The starting design is a 74-residue minibinder of three helices, set against a nitroreductase/quinone reductase family protein from Streptomyces.

Target sequence: MLLTYTGRKSGRRITIPVGYFDWEPGTVLASTFAHSTWIPNLRTGPTGRLRIRGRDYEAVPTVIEDHTAITELLGVFADRKSPREAKMVGLPGDRKPTPEELHEAGAPRRFVLFQLQT

Starting binder: MSKKEEDKVFKLFDEMQEAFVKEIEKESEKSEDQKKLYKKLAKKHKKKYEKKIKGFSKKSKKLFRYLFHEFANQ

Here is the predicted structure of the unmutated complex.
Amino acid sequence: MLLTYTGRKSGRRITIPVGYFDWEPGTVLASTFAHSTWIPNLRTGPTGRLRIRGRDYEAVPTVIEDHTAITELLGVFADRKSPREAKMVGLPGDRKPTPEELHEAGAPRRFVLFQLQT
Amino acid sequence: MSKKEEDKVFKLFDEMQEAFVKEIEKESEKSEDQKKLYKKLAKKHKKKYEKKIKGFSKKSKKLFRYLFHEFANQ
């Protein structure tokens, strides 16, 4: 997925690749790392622009960075997603993760739920 | 492919994702042409990581190339 946002320092439109997963209808769940500098730009800007499978969307972001919320999200993620998708977010792919494993996988990561606009 | 080989692929993929995005964010503050910059940096990182996976098994290389393509090329 490509995300375009407005850079805080320059005011430039910046385009980055972001790992994402289909989530609930009309939404995508983006995965990134704790040190990503683009998350703060989503809090101060209106909407993000996404390019997904060759289509462009305006999208409303919800940043998920509370560690308890991330751990709970990863529990749901592990129940819904494939073994390969679990490995992409640092979870074991071959078994149910322990609470400690959910917390450890979440610690270096941040998530953004994007509501796609029609 | 063994669990150890798969873990090595996903670890390298995490490193690549972080390195690529960090470089785009840094260089994008200086560039007027974001599409040209993106294509240049995607080629650079593709070449860099092709070297890093050179010693990987055939299955591990295939998996890494798939992950890179899905991440960088949508």

The binder's first helix makes most of the contact. At one end, its Asp7 and Asp14 form salt bridges with the target's Lys87 and Arg109. Its middle crosses the target's Phe33, and its far end lies along the target strand carrying Ile14, Ile16 and Pro17. The other two helices also reach Pro17. All structures here are computed, and every change in binding reflects how a structure prediction model rates the interface, not a measurement.

Round 1 makes the mutation E70P in the binder's third helix, where Glu70 only grazes the target's Met1. Predicted binding is greatly reduced, and the model cannot place the binder with confidence. So slight a contact hardly explains this. More likely proline, which lacks a backbone amide hydrogen, disturbs the helix beside Phe71, a binder residue that rests on the target.

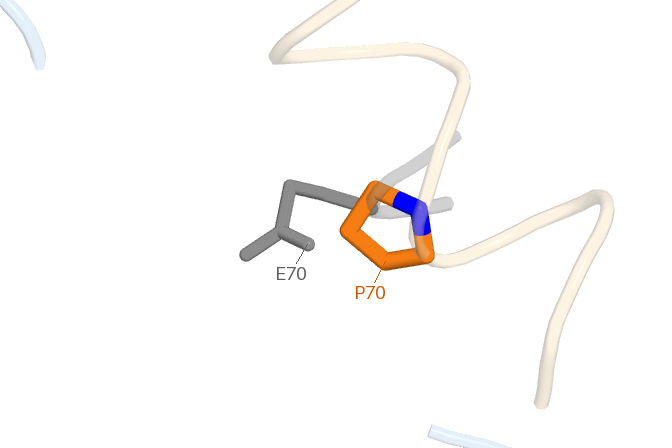
The E70P site, with no target residue near enough to draw; in the close-ups, old side chains are gray, new ones orange and target residues blue. Each close-up shows one of several predicted models, with close polar atoms joined by dashes; the description keeps to bonds found in a majority of the models.

Round 2 combines V21E+I24H+Q74S. Val21 and Ile24, in the first helix, both lie against the target's Ile16 and Pro17, while the terminal Gln74 touches its Leu2. The combination is expected to enhance affinity and becomes the current lead. Glu21 hydrogen-bonds to the target's Thr32 and Trp38 and contacts Phe33. His24 keeps the Ile16 contact and bonds to the backbone of Thr15, and Ser74 bonds to the backbone of Met1. Satisfying these polar groups plausibly helps, although the credit cannot be divided.

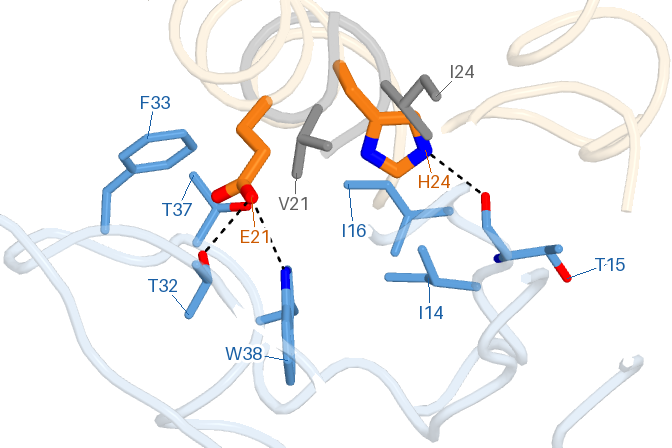
V21E+I24H with the target's Thr15, Ile16, Thr32, Phe33 and Trp38.

Round 3 tries E25D+Q34A. Glu25 leans on the target's Thr37, and Gln34, in the second helix, touches the target's Ile14 and hydrogen-bonds to the Thr15 backbone. The pair is strongly disfavored by the calculation, which finds no reliable placement. Both side chains get shorter and alanine cannot make that bond, so either could be responsible.

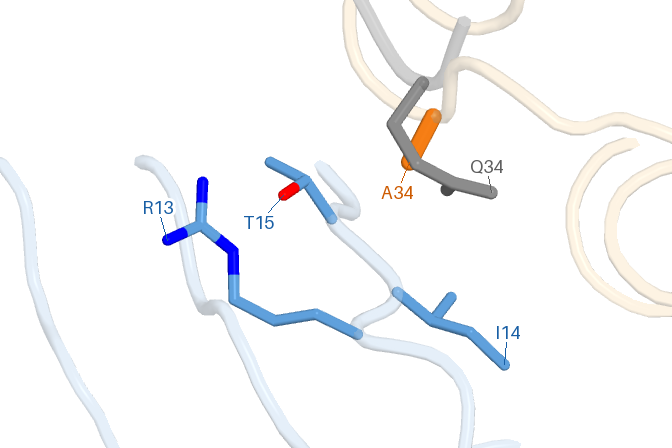
Q34A, laid onto the earlier design's pose, near the target's Arg13, Ile14 and Thr15.

In round 4, E25R+S74M replaces the glutamate beside the target's Thr37 and the serine bonded to its Met1. This variant is far less likely to bind, by the model. It docks differently, with Arg25 close to the target's Arg84 and Met74 on Pro17, Val18 and Gly19. The neighboring positive charges look unfavorable, but may be a consequence of the move rather than its cause.

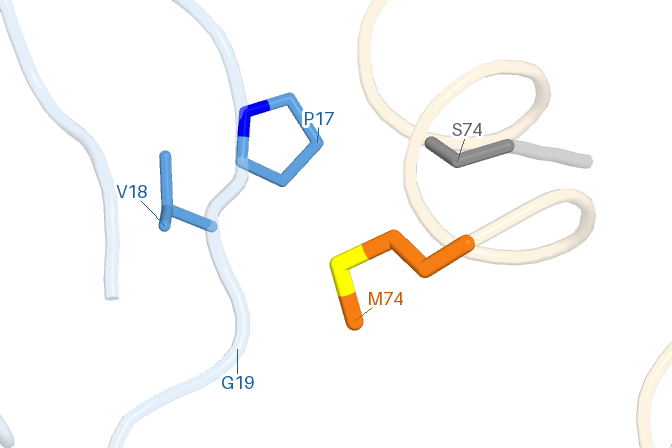
S74M by the target's Pro17, Val18 and Gly19, with the old binder laid onto the new pose.

Round 5 tests F20L alone, at a first-helix residue that sits against the target's Pro17. The mutation is predicted to destabilize the complex severely. Leu20 still reaches Pro17, so the contacts alone do not explain the loss. Aromatic faces stack well on proline rings, and a smaller, branched side chain may be a poor substitute.

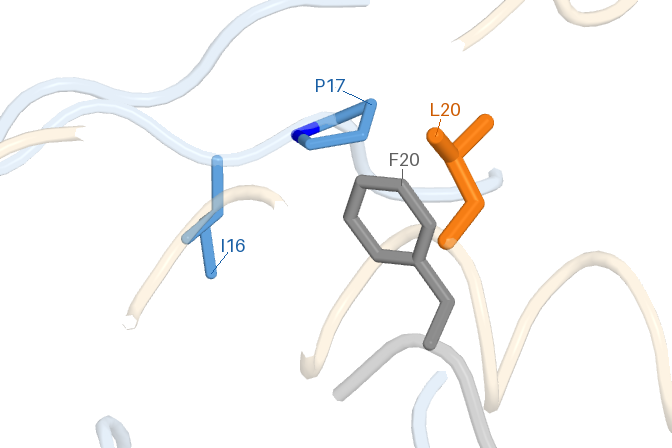
F20L beside the target's Ile16 and Pro17.

Round 6 brings together Q17E+E18Q+E70P. The binder's Gln17 and Glu18 both contact the target's Phe33, and Glu70 brushes Met1. Predicted binding is sharply reduced, with no dependable pose. The proline was already damaging in the starting design and may suffice here, so we learn little about the other two mutations.

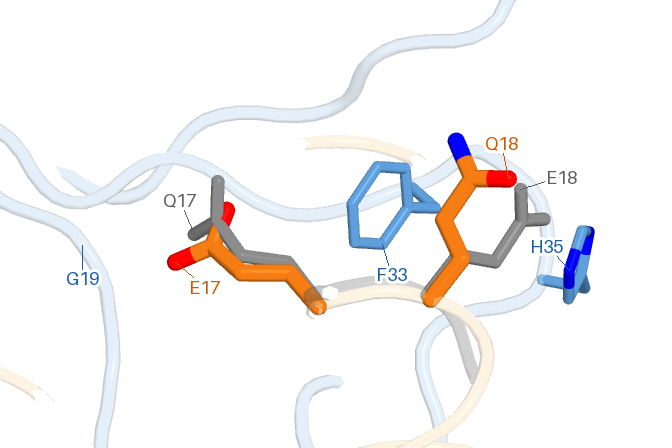
Q17E+E18Q, laid onto the earlier design's pose, with the target's Gly19, Phe33 and His35.

Round 7 is D14E+E21L. Asp14 pairs with the target's Arg109, while Glu21 bonds to Thr32 and Trp38 and touches Phe33. These mutations are expected to reduce affinity greatly, and the binder's position becomes uncertain. Leucine cannot replace the glutamate's hydrogen bonds, which is one likely cost, though the longer acid at position 14 may also fit badly.

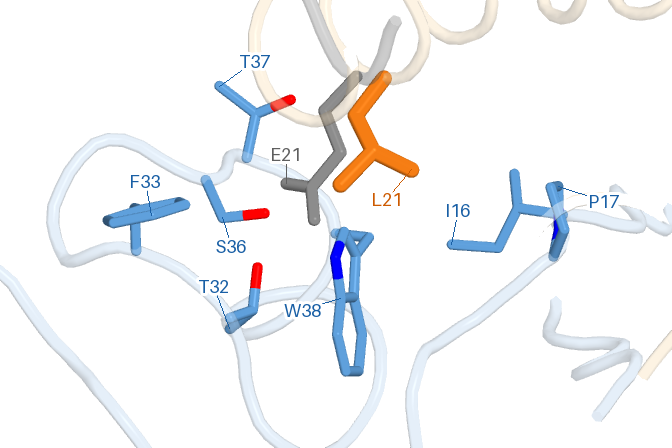
E21L among the target's Thr32, Phe33 and Trp38.

Round 8 introduces Q34A+Y38K+S74N. Gln34 holds the target's Ile14 and Thr15, the binder's Tyr38 covers Leu2, Thr15 and Pro17, and Ser74 meets Met1. The calculation heavily disfavors the set and settles on no trustworthy complex. Removing a hydrogen bond while putting a charge on a largely nonpolar patch could loosen the second helix, but no mutation is isolated.

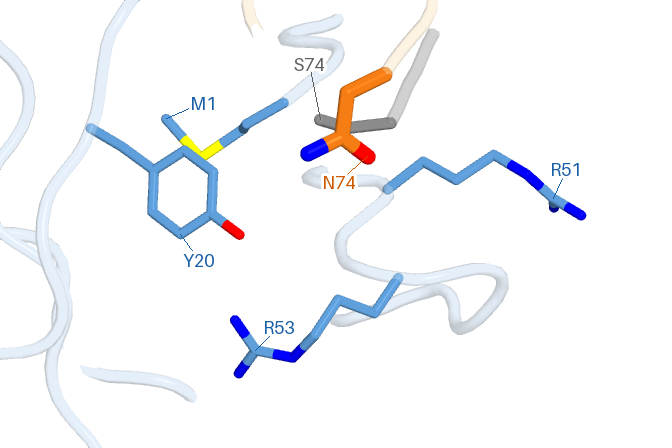
S74N, laid onto the earlier design's pose, near the target's Met1, Tyr20, Arg51 and Arg53.

Round 9 makes A72F in the third helix, where alanine scarcely reaches the target's Pro17. Predicted binding is improved, and this variant takes over as the current lead. Phe72 now packs against Pro17, and its neighbor Phe71 gains contact with the target's Gly19. As a lone mutation it earns the credit, probably because the ring fills space around the proline that a methyl group left open.

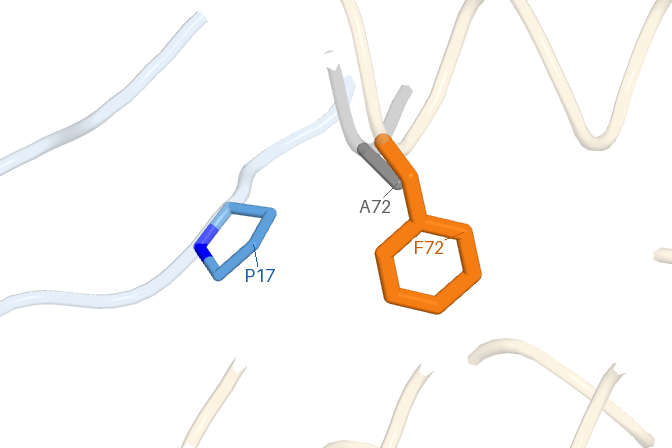
A72F next to the target's Pro17.

Round 10 pairs D14H+L67F. Asp14 has its salt bridge to the target's Arg109, and Leu67, in the third helix, touches Met88. By the model, the variant is much less likely to bind. His14 contacts Met88 and bonds to its backbone, Phe67 reaches Arg84 and Met88, and the binder's Leu63 loses Arg84. Two new rings may crowd this target helix, though the contacts do not establish the cause.

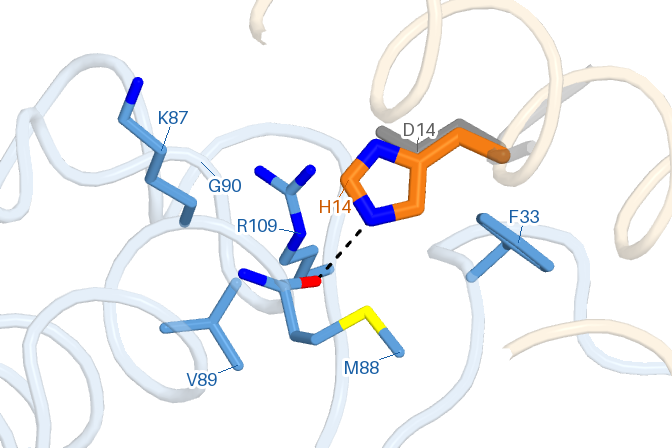
D14H with the target's Phe33, Met88 and Arg109.

In round 11, E18M replaces a glutamate lying against the target's Phe33. Predicted binding is essentially unchanged, and the mutation is not kept. Met18 makes the same contact, suggesting that a long side chain serves here with or without a charge.

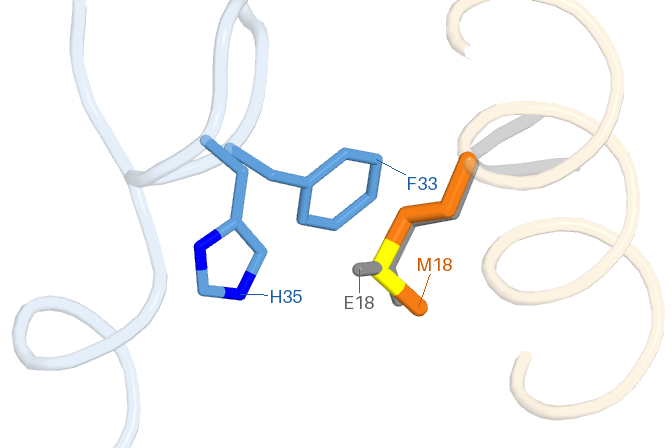
E18M beside the target's Phe33 and His35.

Round 12 tries Q17V+E18M+L63Y. Gln17 and Glu18 flank the target's Phe33, and Leu63, in the third helix, touches Arg84. Together they are predicted to destabilize the complex greatly, leaving no credible pose. Since E18M alone was neutral, suspicion falls on the valine, a poor helix former, on the bulky tyrosine, or on the combination.

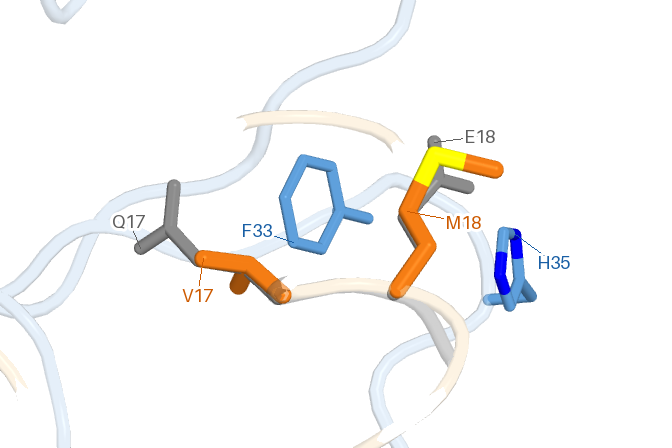
Q17V+E18M, laid onto the earlier design's pose, with the target's Phe33 and His35.

Round 13 makes F20H, where the phenylalanine now contacts both Ile16 and Pro17 of the target. This is expected to reduce affinity drastically, and the model is unsure where the binder goes. Histidine is aromatic but smaller and more polar. Taken with F20L, the result suggests that the site needs a ring that is both large and nonpolar.

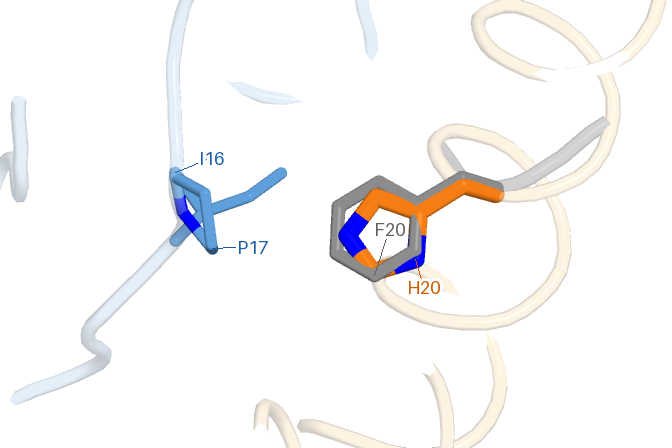
F20H, laid onto the earlier design's pose, by the target's Ile16 and Pro17.

Round 14 combines S28L+F71S. The binder's Ser28 sits against the target's Ile14, and Phe71 spans Pro17, Val18 and Gly19. The calculation strongly disfavors this variant and offers no firm placement. Serine cannot cover the surface that the ring did, although leucine might also be too large for position 28.

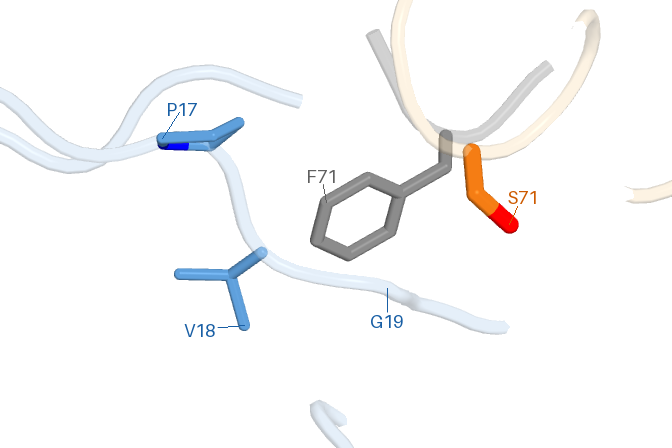
F71S with the target's Pro17, Val18 and Gly19.

Round 15 is F10Q+Y66E. Phe10, in the first helix, nestles among the target's Arg84, Lys87 and Met88, whereas Tyr66, in the third, only skims Arg84. Predicted binding is greatly reduced, without a convincing pose. Phe10 has more contact to lose, and its ring suits methionine and the long stems of basic residues, but Tyr66 could matter to the binder's own fold.

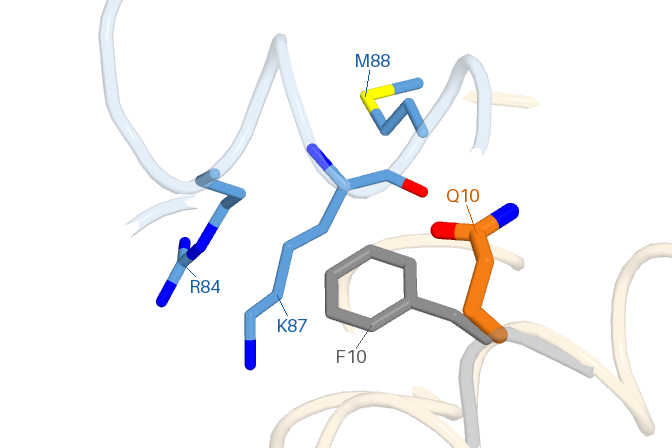
F10Q, laid onto the earlier design's pose, among the target's Arg84, Lys87 and Met88.

Round 16 introduces D14I+Y38I, replacing the aspartate paired with the target's Arg109 and the tyrosine over its Leu2, Thr15 and Pro17. The pair is predicted to stabilize the complex and becomes the current lead. The binder's Ile14 packs between the target's Phe33 and Met88, and Ile38 retains Thr15 and Pro17. The binder's Phe13 also gains Met88, and its Glu6 forms a salt bridge with Arg84. The Arg109 bridge thus appears dispensable, perhaps because nonpolar packing compensates, though neither isoleucine is tested alone.

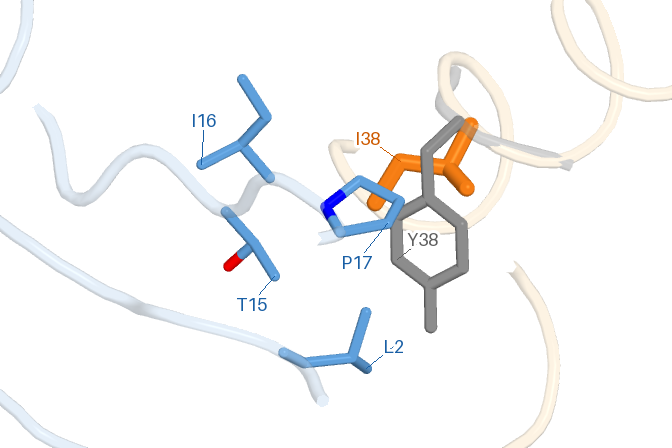
Y38I with the target's Leu2, Thr15, Ile16 and Pro17.

Round 17 tests Q17L+E18N. Both original residues touch the target's Phe33, and Glu18 now also contacts and hydrogen-bonds to His35. The variant is less likely to bind, by the model. Both replacements still meet Phe33, and Asn18 keeps a bond to His35, so the contacts offer no clear explanation. Asparagine's weaker helix preference may contribute.

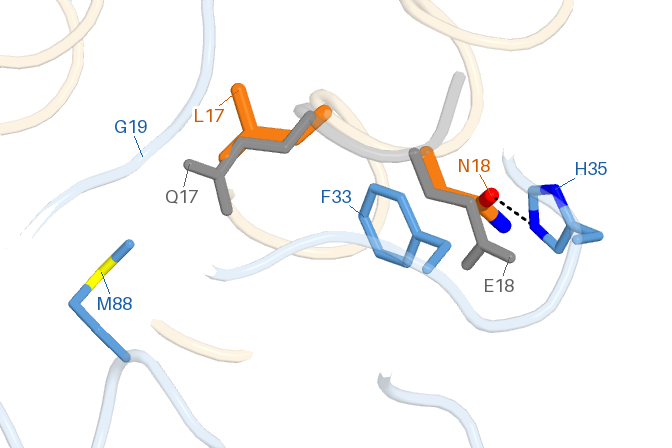
Q17L+E18N near the target's Phe33 and His35.

Round 18 makes E32Y in the loop after the first helix, where Glu32 is in marginal contact with the target's Arg12. Predicted binding stays about the same, so the current lead stands. Tyr32 lies against Arg12 and hydrogen-bonds to it, but added contact on a presumably flexible edge seems to count for little.

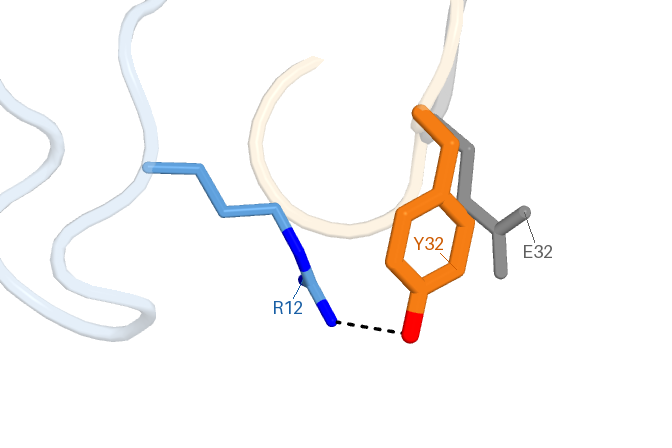
E32Y beside the target's Arg12.

The best design overall comes from round 16 and carries V21E+I24H+Q74S, A72F and D14I+Y38I. Its predicted binding is greatly improved over the start, and its modelled interface is confident.

Final binder: MSKKEEDKVFKLFIEMQEAFEKEHEKESEKSEDQKKLIKKLAKKHKKKYEKKIKGFSKKSKKLFRYLFHEFFNS

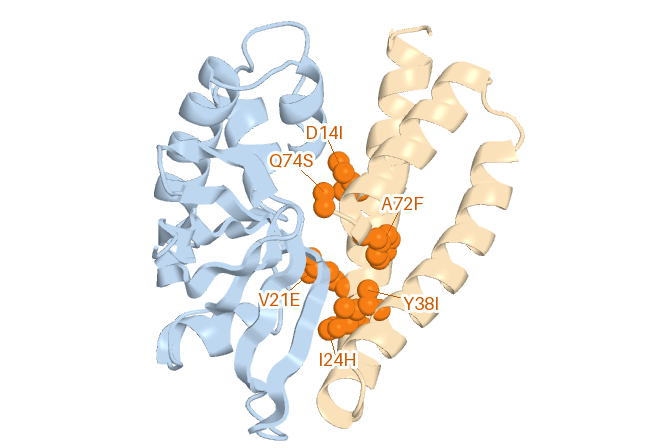
The whole final complex, with the target pale blue, the binder pale orange and side chains that differ from the start as orange spheres.

For this target, the predictions favor large nonpolar rings around its Pro17. The clearest evidence is for the binder's Phe20 and Phe72, each tested by single mutations, with Phe71 and Ile38 completing the cluster. A second nonpolar patch, the target's Phe33 and Met88, accommodates the binder's Phe10, Phe13 and Ile14, while the acidic Glu6 and Asp7 meet the target's Arg84 and Lys87 nearby.

The favored designs also supply hydrogen-bonding side chains: Glu21 for the target's Thr32, and His24 and Gln34 for the backbone of its Thr15. Support for these comes from combined mutations and is less certain. Binder position 18 tolerates methionine and position 32 tyrosine, with no predicted gain.

The predictions argue against proline at binder position 70 and smaller or more polar residues at 20. More tentatively, they advise against removing the rings at 10 and 71, losing the hydrogen bonds at 21 and 34, replacing Gln17 or Glu25, or adding bulk at 63 and 67.